Minibinder design against the bacterial ribonuclease P protein

A phenylalanine on a short helix marks this site on the protein component of bacterial ribonuclease P, in a surface otherwise rich in lysine. The design run against it began from a helical minibinder of 94 residues. Nothing was measured in the lab: the structures were modelled, and each effect was called from the model's assessment of the interface.

Target sequence: MLPKAKRLNLSKDFKFVASGVKINTHNFKVMYKFKGEEEPLVGVAISKQNFKKAVDRNRAKRLCFEVLKKIYPSLKRGLNLVIMPRAQILQGSTDDLSLELGKINDIHKTD

Starting binder: SKKAVENLLDYFDAVPSIAEDEGDTEEGQEGTLELALWVADLYPKLIGSLDKKTKKKLRRRYRDALSSIVKIFAGNKSPRMKQLKKDYKEVKSQ

Predicted structure:
């Protein structure tokens, strides 16, 4: 759904992003770090502790990328962003989750 | 601190998903193993200052996560894999 060109390669880039800013929201642990002026890159890291069944991990990942696709146009250039969903996101809506991430002022373009 | 160890274990718990996503290439496999080794190297430095009950709980998380990672990389012949296997053997004996 979100093009692969807009996704972080977490095997390569996770450590870099994890060394950046960390924000806890109701449904996510969020990590981000800026690098250069290129298009934003985003990734999803699924914790096996939070999602013990494979089917739930796949659902969580799909939901997270739908949310990221929705907010992507508003993200600042140079952003490298990883979200780690909490288990309760499976009961959430794409719209509500997108609004939640929309409140992180530092990652979104200003009007 | 307890929070720092919990964050590290969250990263460790994510390694299987990253391995699944990036495992089709040698670079992806090696990068994911490097991430796992990074977490494994930091864990003992951070866990030592915590109280006994908290250590026991977090050690169980560490062991369970490490078990999954060792299984994923079981066929990897890198000398670096030997350290993960050694770490797993040690935590199992506790």
């Amino acid at each position: 759904m979100l093009p692969k060109a807009k996704r972080l390669n977490l095997s390569k880039d996770f450590k870099f992003v994890a060394s950046g800013v960390k924000i806890n929201t109701h449904n996510f642990k969020v990590m981000y770090k800026f690098k250069g002026e290129e298009e934003p890159l985003v990734g999803v890291a699924i914790s096996k502790q939070n999602f013990k069944k494979a089917v739930d991990r796949n659902r969580a990942k799909r939901l997270c990328f739908e949310v990221l696709k929705k907010i992507y146009p508003s993200l600042k250039r140079g952003l490298n962003l990883v979200i780690m969903p909490r288990a309760q996101i499976l009961q959430g809506s794409t719209d509500d989750l997108s609004l939640e991430l929309g409140k992180i002022n530092d990652i979104h373009k200003t009007d | 601190s307890k929070k720092a160890v919990e964050n590290l274990l969250d990263y460790f718990d994510a390694v299987p998903s990253i391995a699944e996503d990036e495992g089709d290439t040698e670079e992806g496999q090696e990068g994911t193993l490097e991430l796992a080794l990074w977490v494994a190297d930091l864990y003992p430095k951070l866990i030592g200052s915590l109280d006994k009950k908290t250590k026991k709980k977090l050690r169980r998380r560490y062991r369970d996560a490490l078990s999954s990672i060792v299984k994923i990389f079981a066929g990897n012949k890198s000398p670096r894999m030997k350290q993960l296997k050694k770490d797993y053997k040690e935590v199992k004996s506790q």

The binder's first helix made most of the starting contacts. Its Y11 and I18 lay against target F14, while its D10 and D21 formed salt bridges with target K29 and K61. Every replacement below is in the binder, and each mutant was compared with the working design, the best one up to that point.

The mutant N7→F + L35→N was predicted to be tolerated, ranking about level with the start. Binder N7 had only grazed target K22 and K29, whereas the phenylalanine rested on both and on M31 and M84. On the second helix, the asparagine kept leucine's contact with target F14 and hydrogen-bonded to the backbone of target L10 and S11. Binder I18 lost its contact with target S11 and F14, so gains and losses may have cancelled. Neither replacement was kept.

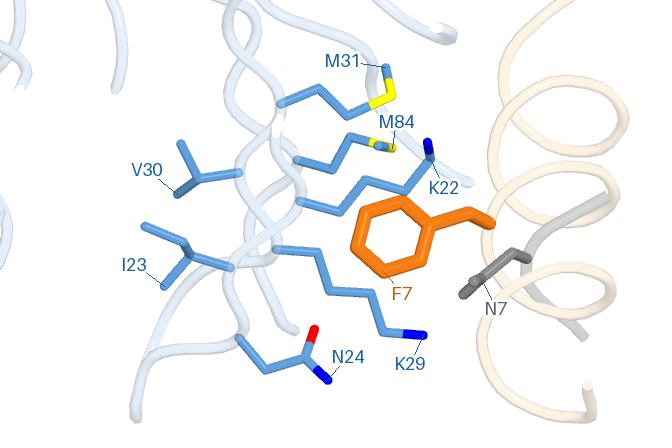
N7→F near target K22, K29, M31 and M84, with the old side chain in gray, the new one in orange and target residues in blue. Dashes in these pictures mark polar contacts in a single prediction; only those that persist from model to model count as bonds in the text.

With D21→E + E22→K, predicted affinity fell sharply. The longer acid at 21 lost the salt bridge to target K61. The lysine at 22 still touched target S11 but no longer N9, and it brought a positive charge to an already basic surface, a plausible further cost.

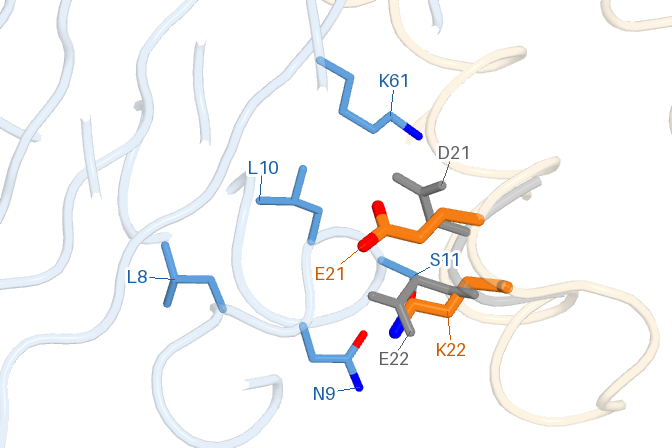
E22→K and D21→E with target N9, L10, S11 and K61.

Y11→I + D21→E + L35→M ranked lower. Tyrosine had spanned target F14, A18, M31 and M84, but isoleucine reached only the first two. This time the glutamate kept the bridge to target K61, and the methionine touched target K15 as well as F14. Poorer coverage of the hydrophobic patch may explain the drop, although binder R61 also let go of target Q49.

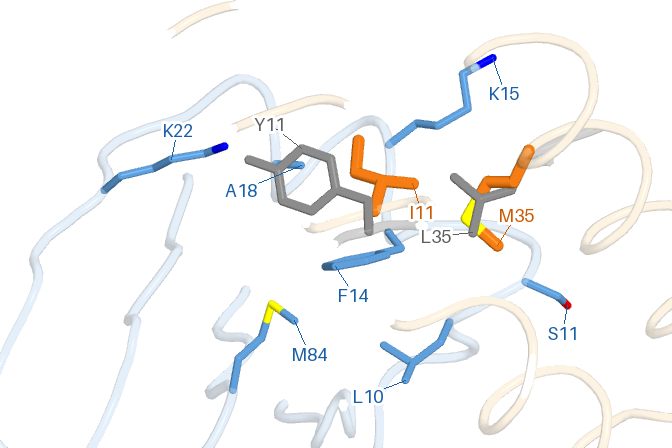
Y11→I and L35→M with target F14, K15, A18 and M84.

S17→D + I18→F was predicted to be severely damaging. The aspartate turned a hydrogen bond with target K61 into a salt bridge. The phenylalanine kept isoleucine's contacts with target L10, S11 and F14 and added A45. Apart from binder E22 leaving target N9, the contacts offered little explanation.

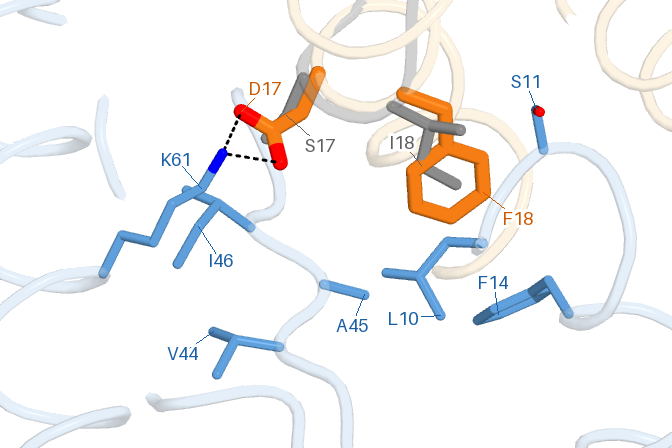
I18→F and S17→D with target L10, F14, A45, I46 and K61.

For I18→A + G28→Q, the predicted effect was strongly negative. Alanine at 18 no longer reached target F14, probably leaving a gap, and glutamine at 28 only brushed the target, as glycine had. The backbone hydrogen bond between binder D13 and target K48 also disappeared.

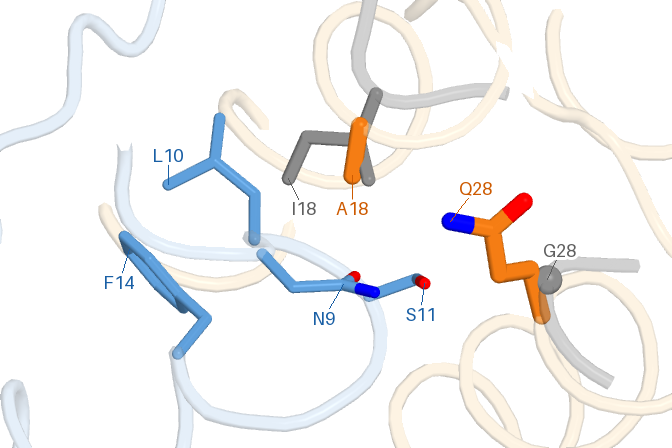
I18→A and G28→Q with target N9, L10, S11 and F14.

E30→Q + S68→F + D87→A ranked higher and became the working design. On the third helix, serine's hydrogen bond to target K48 gave way to a phenylalanine lying against that lysine, whose long carbon chain can suit an aromatic ring. Positions 30 and 87 had no lasting contact with the target before or after. Binder Y11 gained a hydrogen bond to the backbone of target A18, and binder A14 settled against target F14. The ring is an appealing explanation, but its share could not be separated from the others.

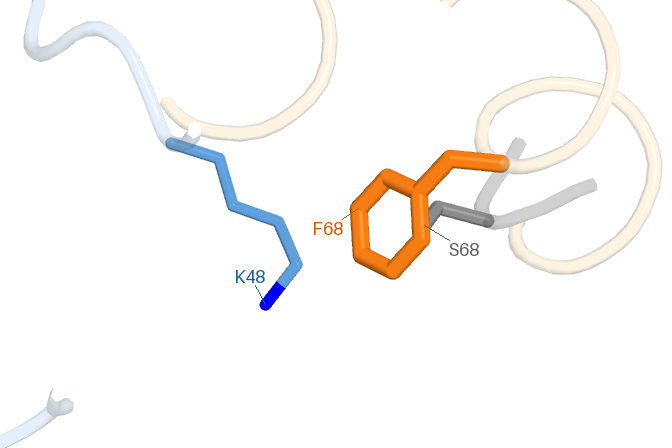
S68→F beside target K48.

Predicted affinity rose with V39→I + S67→K, and both replacements were carried forward. Neither position held a steady contact with the target in either form, so any effect was presumably indirect. Along the first helix, N7 gained a hydrogen bond to target K22, D13 gained one to target S47, and D10 came against target M31. Binder Y11 lost its new hydrogen bond, and L35 moved off target F14.

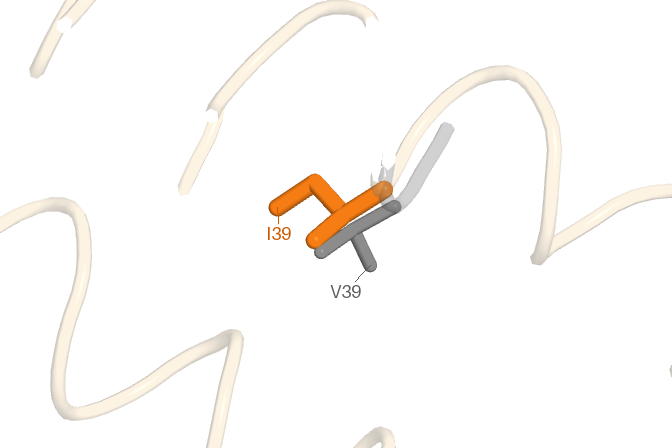
V39→I, with no target residue close enough to be drawn.

The mutant I18→L + D21→E + E22→D ranked far lower. In the working design, binder E22 hydrogen-bonded to the side chain of target S11 and the backbone of L10 and S11. Aspartate, one carbon shorter, made none of these bonds. Leucine at 18 retained target L10 but lost S11 and F14, while the bridge from 21 to target K61 survived. Even conservative changes seemed to spoil the fit here.

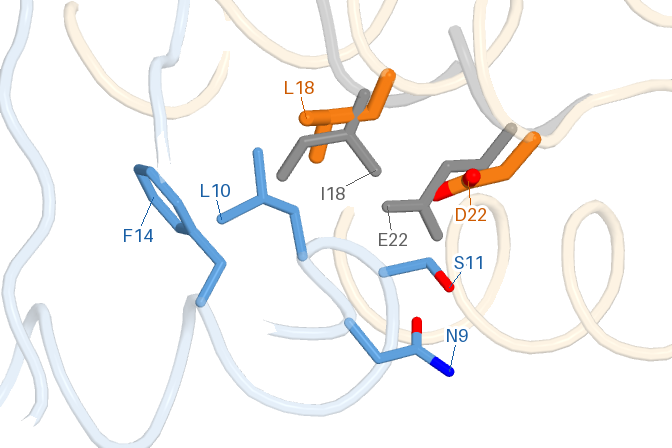
E22→D and I18→L with target N9, L10, S11 and F14.

Y11→H + D21→I was predicted to be very damaging. The replacements removed a tyrosine that lay on target F14 and A18, and the acid that paired with target K61. The model could not place this mutant with confidence, so what the new side chains did remained unknown.

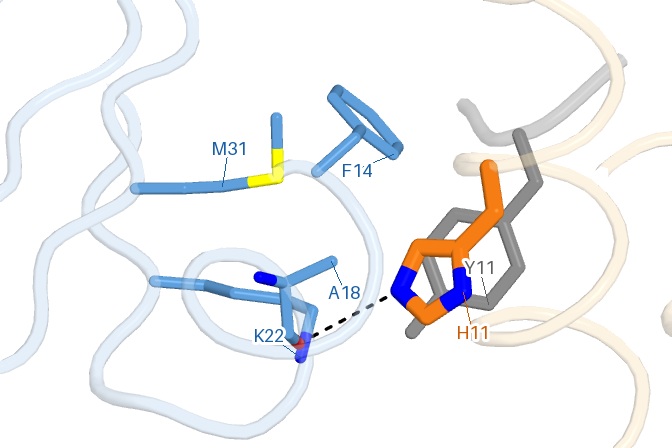
Y11→H with target F14, A18, K22 and M31.

A large fall in predicted affinity followed A14→T + R61→Y. Binder A14 had sat against target F14 and M84, and the branched threonine met target A45 and I46 instead. Tyrosine at 61 touched target Q49, as arginine had. Binder D13 gained hydrogen bonds to the backbone of target K48 and Q49, while N7 lost its bond to target K22, suggesting that the first helix had shifted.

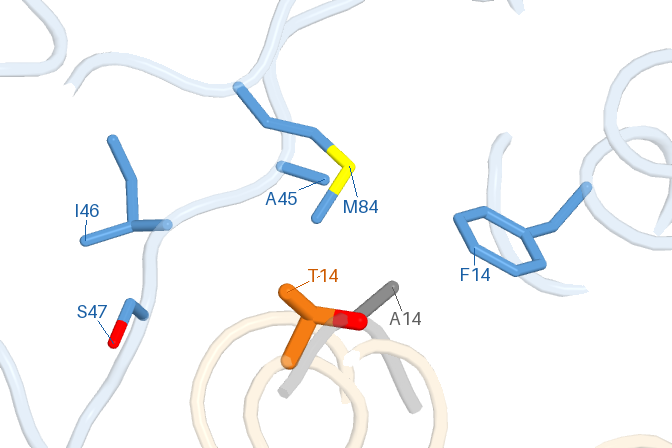
A14→T with target F14, A45, I46 and M84.

The predicted effect of D10→T + A14→F + E27→K was heavily negative. Threonine at 10 gave up the salt bridge to target K29 and the contact with M31. The phenylalanine kept alanine's partners and added target M31, A45 and V82, while position 27 stayed clear of the target. The wider hydrophobic contact may have failed to repay the lost charge pair, or the ring may have crowded the interface.

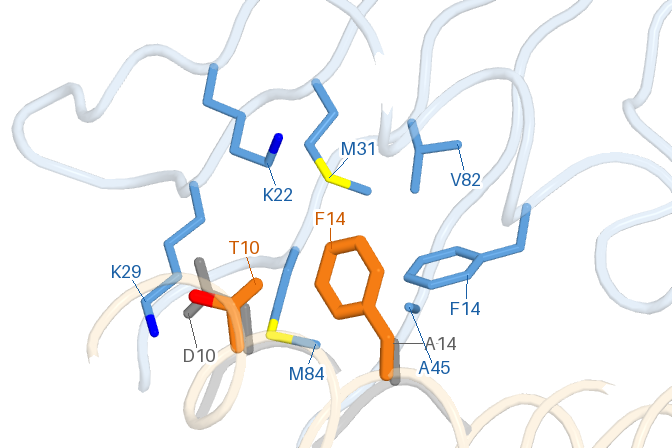
A14→F and D10→T with target F14, K29, M31, A45, V82 and M84.

S17→A + I18→L + L35→T ranked well below the working design. Without its hydroxyl, position 17 lost a hydrogen bond to the backbone of target I46, and it also left A45. Leucine at 18 again reached only target L10, and position 35 traded target S11 for F14. The repeated pattern at 18 suggested that the shape of the side chain mattered as well as its hydrophobicity.

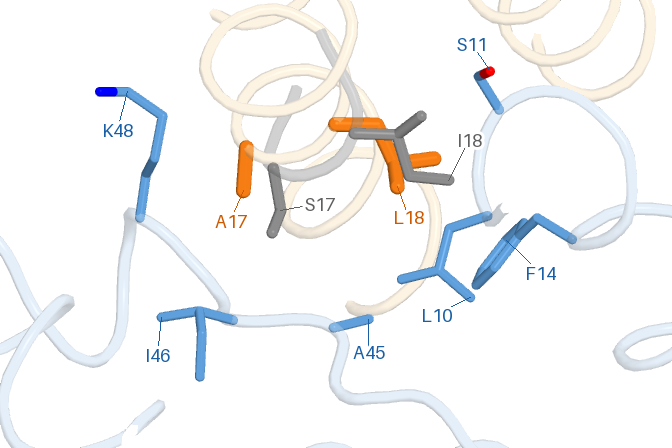
I18→L and S17→A with target L10, S11, F14, A45 and I46.

With R61→L + F68→N, predicted affinity dropped steeply. Binder R61 and F68 had rested on target Q49 and K48 respectively, and the smaller side chains scarcely reached them. New contacts with that loop from binder D13 and P16 apparently did not compensate.

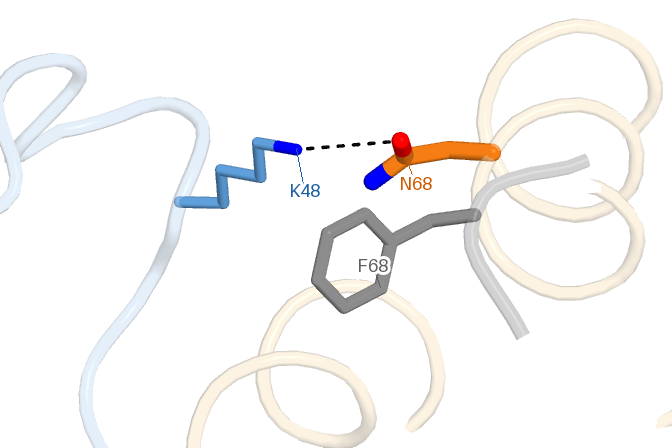
F68→N beside target K48.

I18→V + E22→D was predicted to do major damage. Valine kept target L10 and S11 but fell short of F14. The aspartate still hydrogen-bonded to target S11, yet missed the backbone of L10. Each side chain had lost a single carbon, and with it, it seemed, some necessary reach.

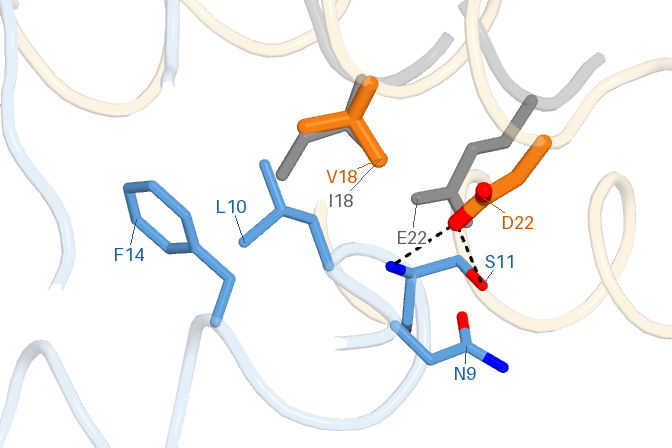
E22→D and I18→V with target L10, S11 and F14.

Y11→F + L35→Y + F68→L also ranked much lower. Phenylalanine at 11 kept target F14 and A18 and added K22 and M31, though it lacked a hydroxyl for hydrogen bonding. Tyrosine at 35 lay on target F14 instead of S11, and leucine at 68 hardly met target K48. Binder N7 and D13 lost their hydrogen bonds to target K22 and S47. No single replacement could be blamed.

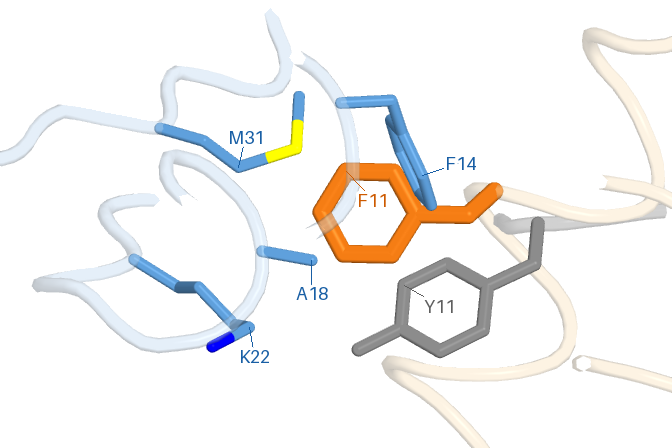
Y11→F with target F14, A18, K22 and M31.

For E22→S + F68→L, the predicted effect was negative. Serine made none of glutamate's hydrogen bonds to target L10 and S11, and leucine again had only fleeting contact with target K48. Either loss could have contributed.

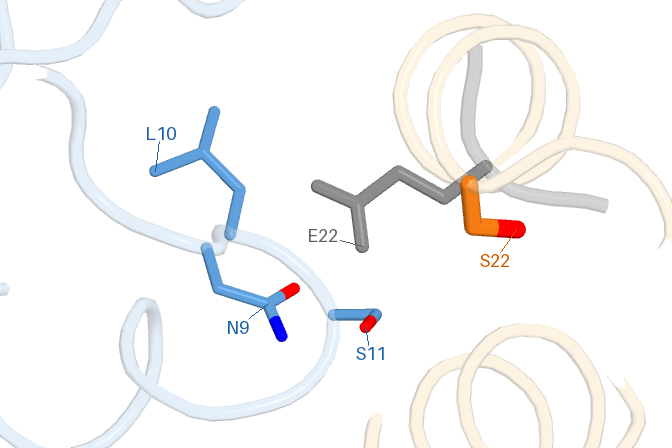
E22→S with target N9, L10 and S11.

Predicted affinity fell a long way with E20→D + L35→M. Binder E20 had formed a salt bridge with target R57, but the shorter aspartate found no stable partner. Methionine at 35 touched target F14 in place of S11. The broken bridge was a likely cost, though several other contacts along the first helix went too.

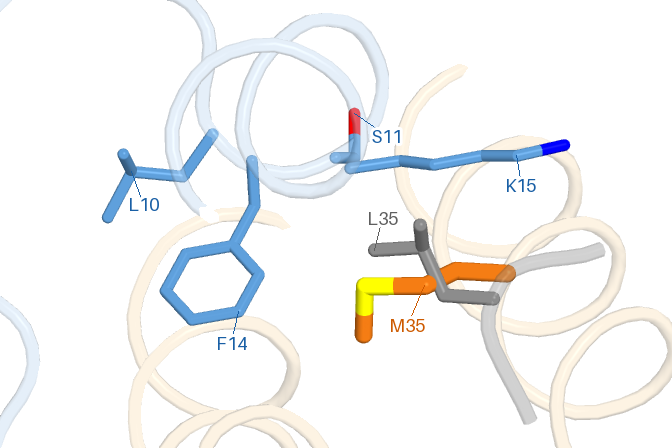
L35→M with target L10, S11, F14 and K15.

P44→K + F73→L was predicted to be advantageous and was kept. Neither position made steady contact with the target, before or after. At the interface, target M31 merely switched partners from binder D10 to Y11. Removing a proline may have steadied the second helix, but the contacts did not explain the gain.

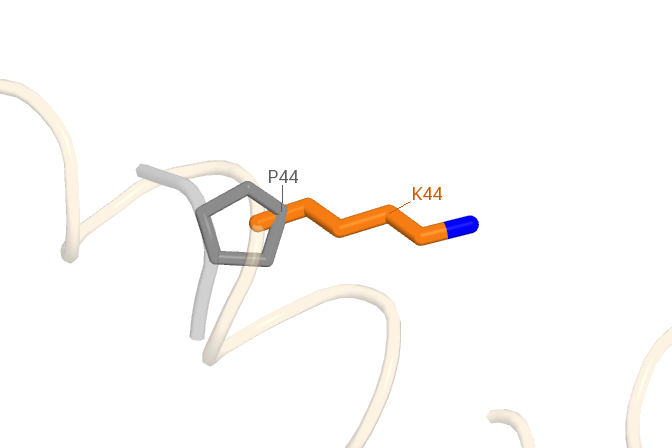
P44→K, with no target residue near enough to be shown.

That mutant was the best design overall. It carried E30→Q + V39→I + P44→K + S67→K + S68→F + F73→L + D87→A, ranked far above the start, and had a confidently predicted interface. Of the replaced positions, only 68 touched the target.

Final binder: SKKAVENLLDYFDAVPSIAEDEGDTEEGQQGTLELALWIADLYKKLIGSLDKKTKKKLRRRYRDALKFIVKILAGNKSPRMKQLKKAYKEVKSQ

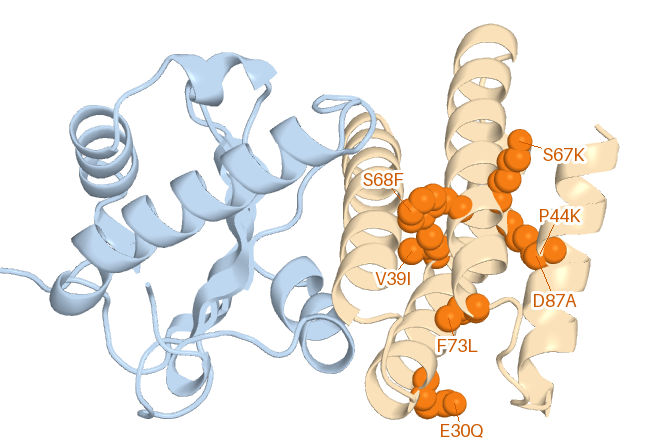
The whole final complex, with the target in pale blue, the binder in pale orange and side chains that differ from the start as orange spheres.

The predictions favor a binder whose first helix fits closely around target F14, with tyrosine at 11, alanine at 14 and isoleucine at 18, backed by L35 and W38 from the second helix. Acids of the right length surround this core: binder D10 pairs with target K29, E20 with R57 and K48, and D21 with K61. Binder E22 hydrogen-bonds to target L10 and S11, S17 to the backbone of target I46, and D13 to target S47. On the third helix, the favored residues are a phenylalanine at 68 against target K48 and an arginine at 61 against target Q49.

The predictions argue against resizing or reshaping the side chains at binder positions 11, 14 and 18, and against shortening, lengthening or removing the acids that face the target, even when new contacts appear. Because replacements always came in groups, these preferences are inferences, best supported where a pattern recurred, as at 18, 21 and 22. Every predicted gain left the first helix's sequence intact and changed the rest of the binder.